Binder design against an ESX-1 secretion-associated protein

The target is an ESX-1 secretion-associated protein from Actinomycetes.

Target sequence: MAHTGKEFGTDLYGLKQVANSDLPTVSAAYDSAVDKCASARDGVSGISGVPEQFVAEGGAVADKYQRAHDSVIGLLRKTRENLDETAEALNQAADQYAEDDRAAAARLQQLLDDRGTPKPE

Starting minibinder sequence: MDDDDGNRERYIRPILEESEVVEEIIEVLKKAEKAARRAVRRGGRDSKIIRAIIRKDIKELKDAKELFKELYEAIKS

The predicted pose of the binder on its target:
Amino acid sequence: MAHTGKEFGTDLYGLKQVANSDLPTVSAAYDSAVDKCASARDGVSGISGVPEQFVAEGGAVADKYQRAHDSVIGLLRKTRENLDETAEALNQAADQYAEDDRAAAARLQQLLDDRGTPKPE
Amino acid sequence: MDDDDGNRERYIRPILEESEVVEEIIEVLKKAEKAARRAVRRGGRDSKIIRAIIRKDIKELKDAKELFKELYEAIKS
């Protein structure tokens, strides 16, 4: 049986799941990605007997690779920071949404309670 | 001879491995964008902000792929 009532409440629950589960899982994938890139760079550094031709022309190749590697690491870290900011914003939005919902309900109840005493003009 | 070919392959392999890692992260981010869009459907403003952040991350990672492509072509030339 389909639980369509869960769809109405799913927006807030889903927001919390993204912020507290999905995005931290992605952040862990970023950590793994940085480690994999570092391991790839270490593989080049550990090659013994690099030909002298590659060291001379490979000075340019090695510089280009190191620059691209550093750029990738930098971009991975920057995009991870954006992701972490997203998760923090989602958590703050979820908390604010829940608080605003309670506040709105309380305000409606107060207005209902005040119906017998509104300012007449 | 074999040493020369092996050394060039050694430089290309790390480039391809790092490119594959960037592609993996892009796919993870696409899944996160889909989840975030579904999670904030009722709050259209929040959905737009969250999707914009994730789309910016994907665009920057695609820029990283362009760097790998340029390096790969430079090494092969």

All structures and binding effects described here are computed, and none has been measured.

1. With P14F, the candidate is neither a better nor a poorer predicted binder than the starting design, which remains the running best. Pro14, in the binder's first helix, rests against target Ala40, Val44 and Tyr65. Phenylalanine gives up Tyr65 and reaches Gly43 and Ile47, apparently an even exchange of nonpolar contacts.

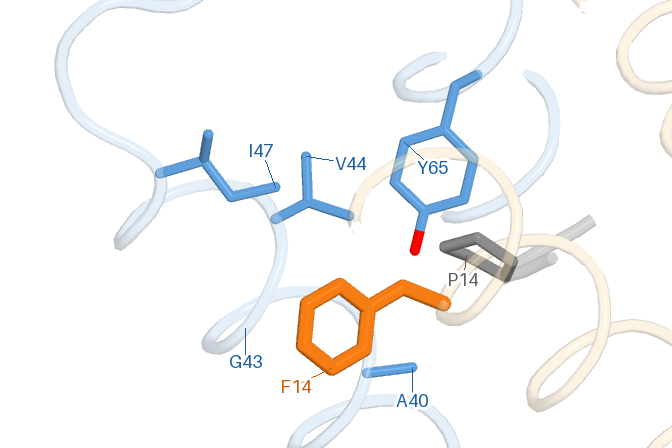
P14F near target Ala40, Val44, Ile47 and Tyr65, with the old side chain gray, the new one orange and target residues blue. Each close-up shows one of several predicted models, with close polar atoms joined by dashes; the discussion ignores those that don't recur across predictions.

2. D46E gives a better predicted binder and becomes the running best. Asp46, in the binder's second helix, has no stable partner. Glutamate, one methylene longer, lies against target Leu15, Leu90 and Tyr97 and hydrogen-bonds to that tyrosine, so the extra reach probably explains the gain. Elsewhere, binder Arg8 meets target Val61, and binder Arg10 bonds to the backbone of target Val44.

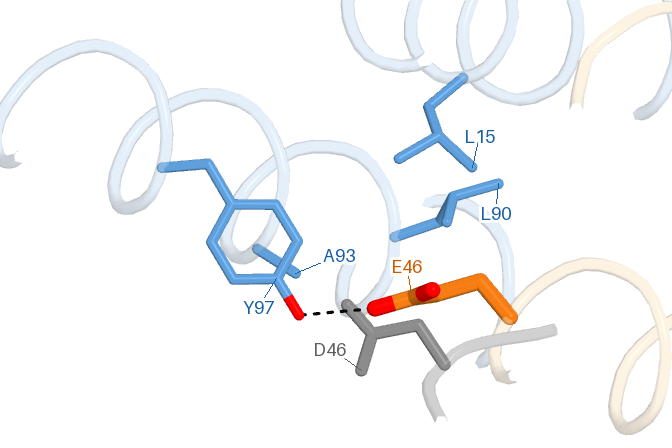
D46E beside target Leu15, Leu90 and Tyr97.

3. Together, R8M and E60N make a far poorer predicted binder. Binder residue 8 moves from target Val61 to Gln53, while the shorter, neutral Asn60 only grazes target Leu75, against which glutamate rested. Binder Tyr11 also leaves target Val61 and Ala62 for Ile47, Val50 and Pro51. The cost cannot be assigned to either change alone.

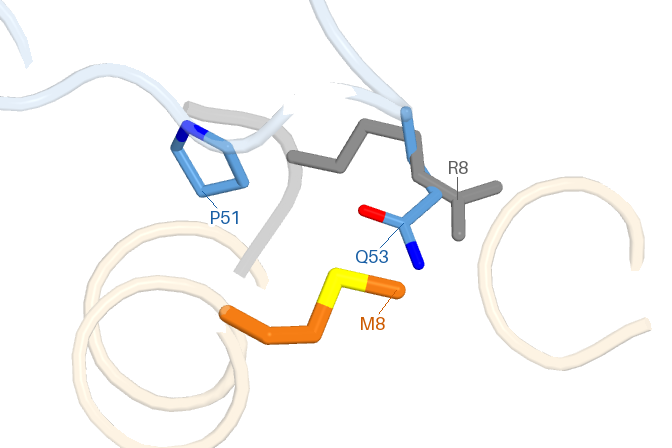
R8M near target Pro51 and Gln53, with the old binder laid onto the new pose.

4. D3K leaves predicted binding essentially level, and the running best stands. Neither aspartate nor lysine at this position near the binder's N-terminus keeps contact with the target, which may be why reversing the charge matters so little.

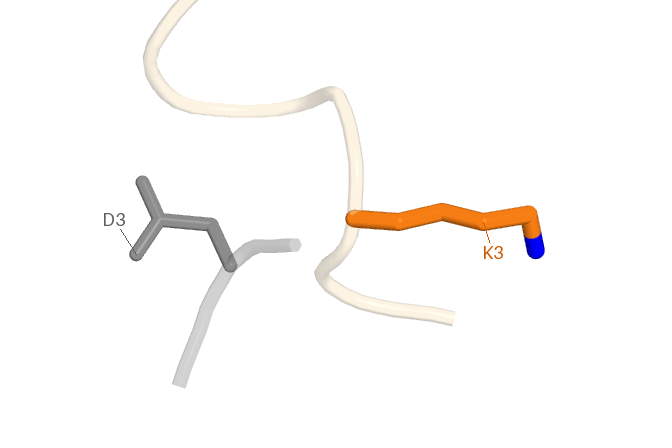
D3K, with the old binder laid onto the new pose and no target residue close enough to draw.

5. The candidate carrying E18K is a poorer predicted binder. Glu18, in the binder's first helix, fits among target Cys37, Ala40, Tyr65 and His69, hydrogen-bonding to the last two. Lysine keeps a bond to His69 and finds the Cys37 backbone, but the Tyr65 bond disappears and the pose shifts. Its positive charge also lies beside target Arg41, a setting that probably suits a carboxylate better.

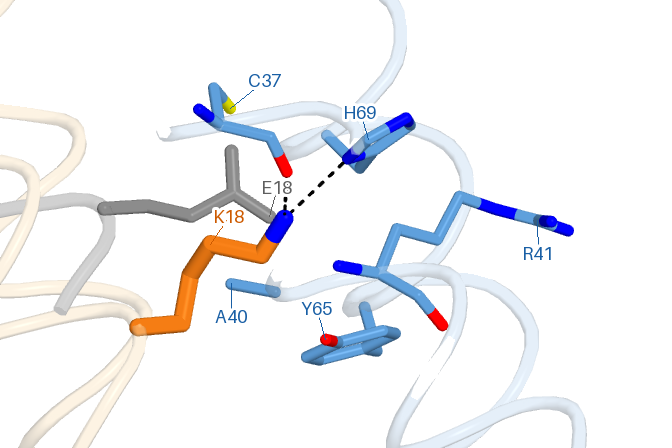
E18K among target Cys37, Ala40, Arg41, Tyr65 and His69.

6. A35Y yields a far poorer predicted binder. The small Ala35 of the binder's first helix sits against target Asp22, whereas tyrosine meets Val18. The pose shifts, and binder Arg8 and Tyr11 both lose target Val61. The ring seems too bulky to fit without disturbing distant parts of the interface.

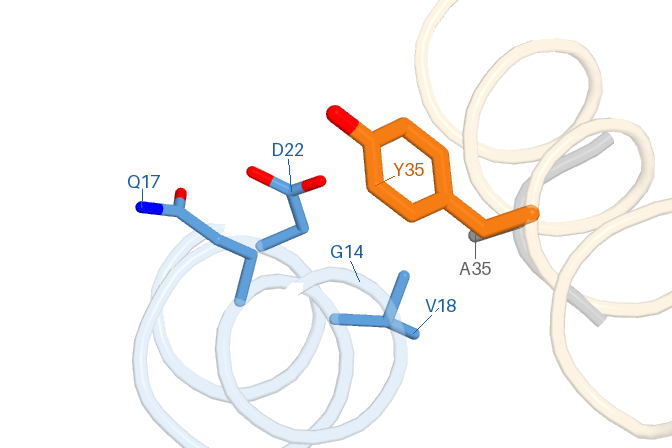
A35Y near target Val18 and Asp22, with the old binder laid onto the new pose.

7. Combining A64S with L71R produces a far poorer predicted binder, with no reliable model of the complex. In the running best, binder Ala64 only brushes target Val72, while binder Leu71 lies against target Lys64 and Tyr65. Arginine could spoil that packing and bring like charges together, although the serine may also contribute.

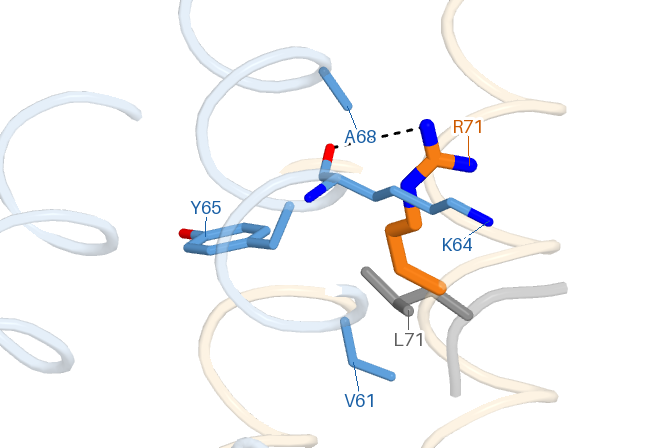
L71R with target Val61, Lys64, Tyr65 and Ala68.

8. A poorer predicted binder results from R10S with L61I. Ser10 lacks the arginine's hydrogen bond to the backbone of target Val44 and hardly reaches Ile47. In the binder's second helix, Ile61 trades leucine's packing on target Leu75 for glancing contact with Tyr30 and Leu76. Both sites loosen, and either could account for the decline.

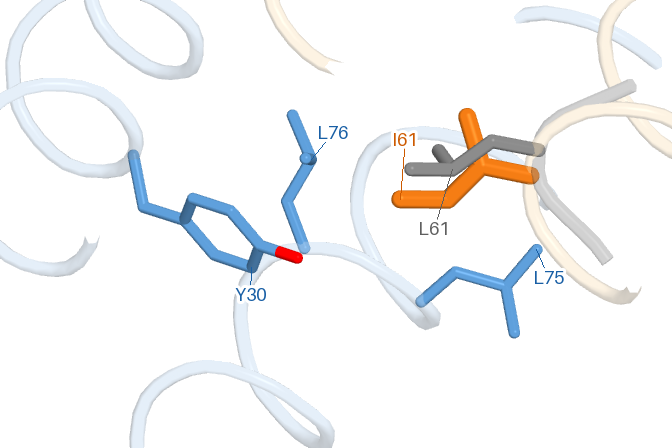
L61I near target Tyr30, Leu75 and Leu76.

9. With E18D and E46F, the candidate is a far poorer predicted binder. Asp18 keeps the charge and the bond to target His69, but loses glutamate's packing and its bond to Tyr65. Phe46 still touches target Leu15 and Leu90, yet cannot hydrogen-bond to Tyr97. The pose shifts, plausibly because two polar anchors weaken at once.

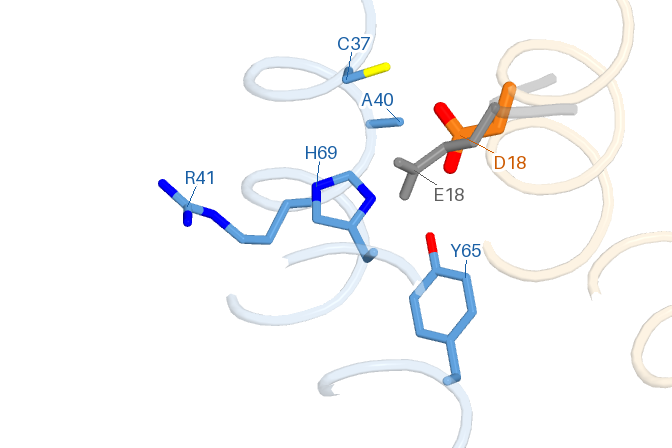
E18D among target Cys37, Ala40, Arg41, Tyr65 and His69.

10. D4L and P14A give a better predicted binder, and both pass into the running best. Binder Asp4 had no steady partner, whereas leucine covers target Gly49, Val50 and Pro51. Ala14 keeps only target Tyr65 of proline's contacts, but restores a backbone NH that should favor the helix. Binder Asn7 gains target Ile47 and a bond to the Gly49 backbone, and binder Arg8 moves from target Val61 to Pro51. New packing, a more regular helix or both may be responsible.

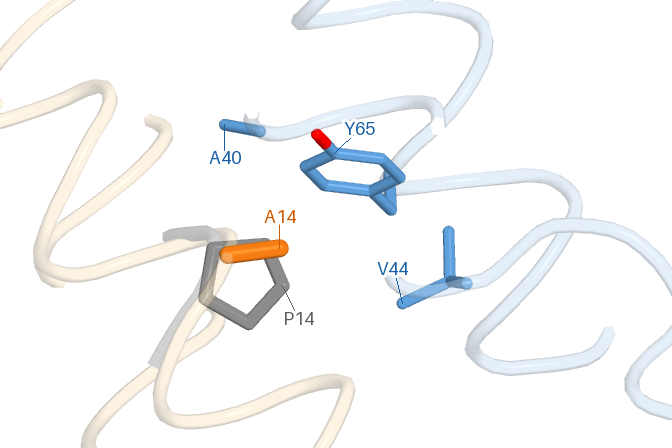
P14A beside target Ala40, Val44 and Tyr65.

11. Pairing Y11R with E18D makes a far poorer predicted binder, for which no dependable pose emerges. Binder Tyr11 had nestled among target Val44, Ile47, Val50, Ala62 and Tyr65, a largely nonpolar patch likely to suit a ring better than a charge. Aspartate also shortens the binder side chain that bonded to target Tyr65 and His69, so the two effects cannot be separated.

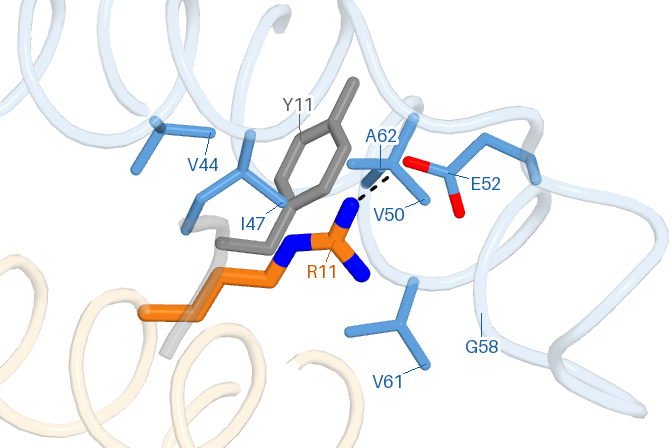
Y11R among target Val44, Ile47, Val50, Val61 and Ala62.

12. The candidate with V21D and E60I is a far poorer predicted binder. Val21, in the binder's first helix, covers target Ala33, Lys36 and Cys37, while aspartate retains only Lys36. Ile60 touches target Leu75 as glutamate did, and binder Leu4 loses target Gly49 and Val50. Putting a charge on valine's mostly nonpolar footprint is a likely cost, though it is not tested alone.

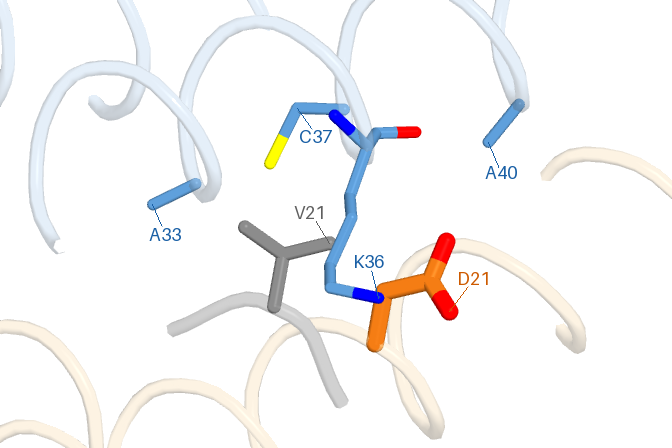
V21D beside target Ala33, Lys36 and Cys37.

13. V28I with I50V is a comparable predicted binder, and neither change is kept. Ile28 adds target Ala29 to valine's contact with Val26, and the smaller Val50 still reaches target Leu90. These binder positions appear to tolerate modest differences in aliphatic size, unless the two effects cancel.

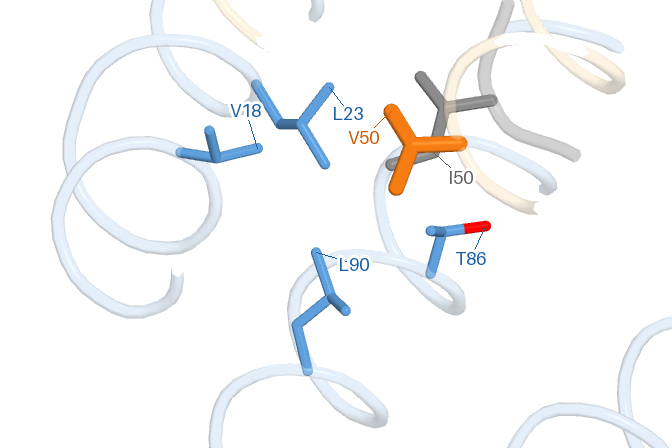
I50V near target Val18, Leu23, Thr86 and Leu90.

14. R10I makes a poorer predicted binder. In the running best, binder Arg10 lies on target Ile47 and now hydrogen-bonds to the Gly43 backbone. Isoleucine touches target Val44 and Ile47 but offers no side-chain donor, and neighboring contacts of binder Leu4 and Arg8 fall away. As with serine earlier, the loss suggests that a long polar side chain is useful here.

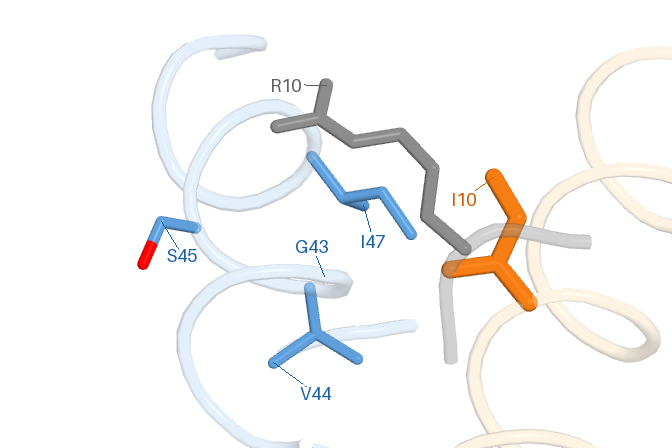
R10I beside target Gly43, Val44, Ser45 and Ile47.

15. From I25Y and V28L comes a better predicted binder, which takes over as the running best. Binder Ile25 touched target Ala29, Tyr30, Ala33 and Leu76. Tyrosine keeps Ala29 and Leu76, adds Val26 and Thr79, and hydrogen-bonds to the Val26 backbone. Leu28 stays on target Val26, while binder Leu29 moves from target Tyr30 to Val26, Thr79 and Leu83. The new bond and repacking offer a plausible explanation, but the credit belongs to the pair.

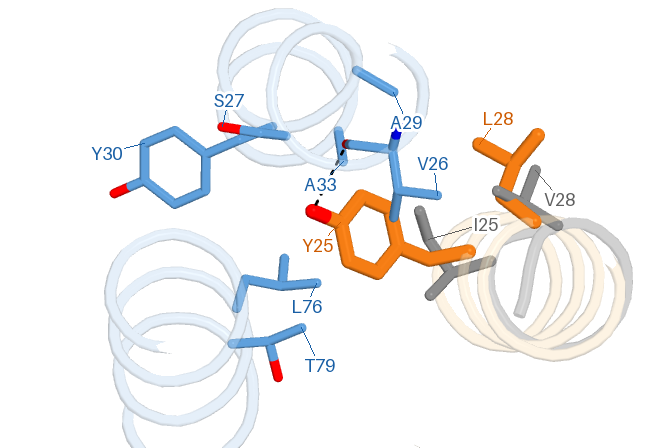
I25Y and V28L near target Val26, Ala29, Tyr30, Leu76 and Thr79.

16. E18R together with L71F is a far poorer predicted binder, and the complex cannot be modelled with confidence. Arginine replaces the binder carboxylate that bonded to target Tyr65 and His69, repeating the charge reversal of E18K. Phenylalanine puts a larger ring where binder Leu71 met target Lys64 and Tyr65. Both changes could disturb the packing around that target tyrosine.

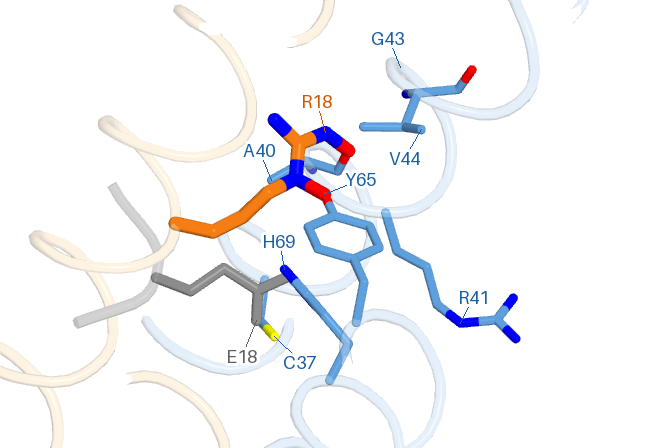
E18R among target Cys37, Ala40, Arg41, Tyr65 and His69.

17. D3K with R38K is about as good a predicted binder as the running best, which is retained. Neither position in the binder's first helix holds a lasting target contact before or after the change, consistent with the lack of effect.

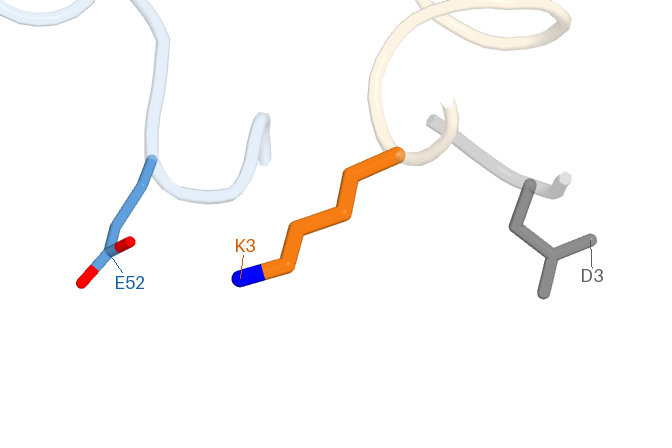
D3K near target Glu52, with the old binder laid onto the new pose.

18. Introducing A35F and E60M gives a poorer predicted binder. Phe35 spreads beyond alanine's contact with target Asp22 to Val18 and Leu23. Met60 keeps target Leu75 but forfeits the salt bridge that glutamate makes to Lys78 in the running best. Binder Ala14 and Glu18 also lose target Ala40. Crowding at position 35, as suspected for tyrosine, or the missing charge pair may outweigh the added contact.

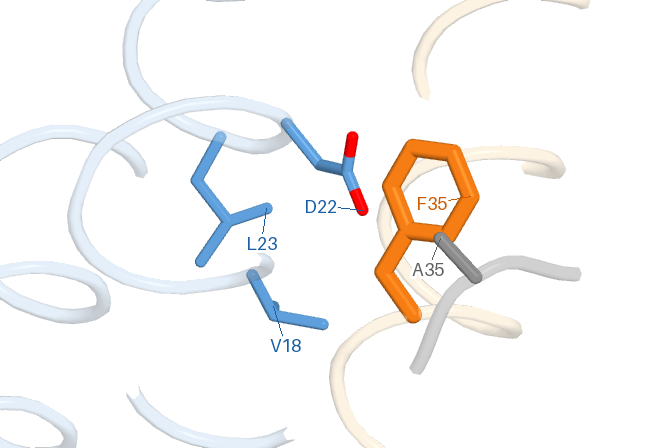
A35F beside target Val18, Asp22 and Leu23.

The overall best is candidate 15, carrying D4L, P14A, I25Y, V28L and D46E. It is a far better predicted binder than the start, and its interface is modelled with confidence.

Final sequence: MDDLDGNRERYIRAILEESEVVEEYIELLKKAEKAARRAVRRGGRESKIIRAIIRKDIKELKDAKELFKELYEAIKS

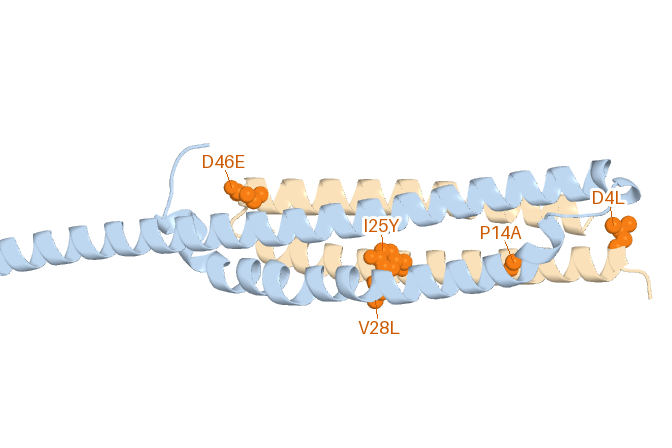
The final complex, with the target pale blue, the binder pale orange and side chains that differ from the start as orange spheres.

Along the binder's first helix, the predictions favor nonpolar packing punctuated by well-placed polar groups. Tyr11 covers the patch around target Val44, Ile47 and Val61, with a long polar Arg10 alongside. Glu18 has the length and charge to bond to target Tyr65 and His69, and nonpolar Val21 lies on target Ala33 and Cys37. Tyr25, accompanied by Leu28 and Leu29, engages the region around target Val26. Leu4 and Ala14 are favored as a pair, although Leu4 is not among the final model's contacts.

In the second helix, the clearest preference is glutamate at position 46, long enough to reach target Tyr97. The models also support keeping Glu60 opposite target Lys78, Leu61 on target Leu75, and Leu71 against target Lys64 and Tyr65, though these positions are only changed in pairs.

The predictions disfavor replacing binder Glu18 with a basic or shorter residue, losing Arg10, or putting an aromatic ring at position 35. With less certainty, they argue against charges at positions 11, 21 and 71. The substitutions tried at positions 3 and 38, which lack steady target contact, bring no predicted benefit.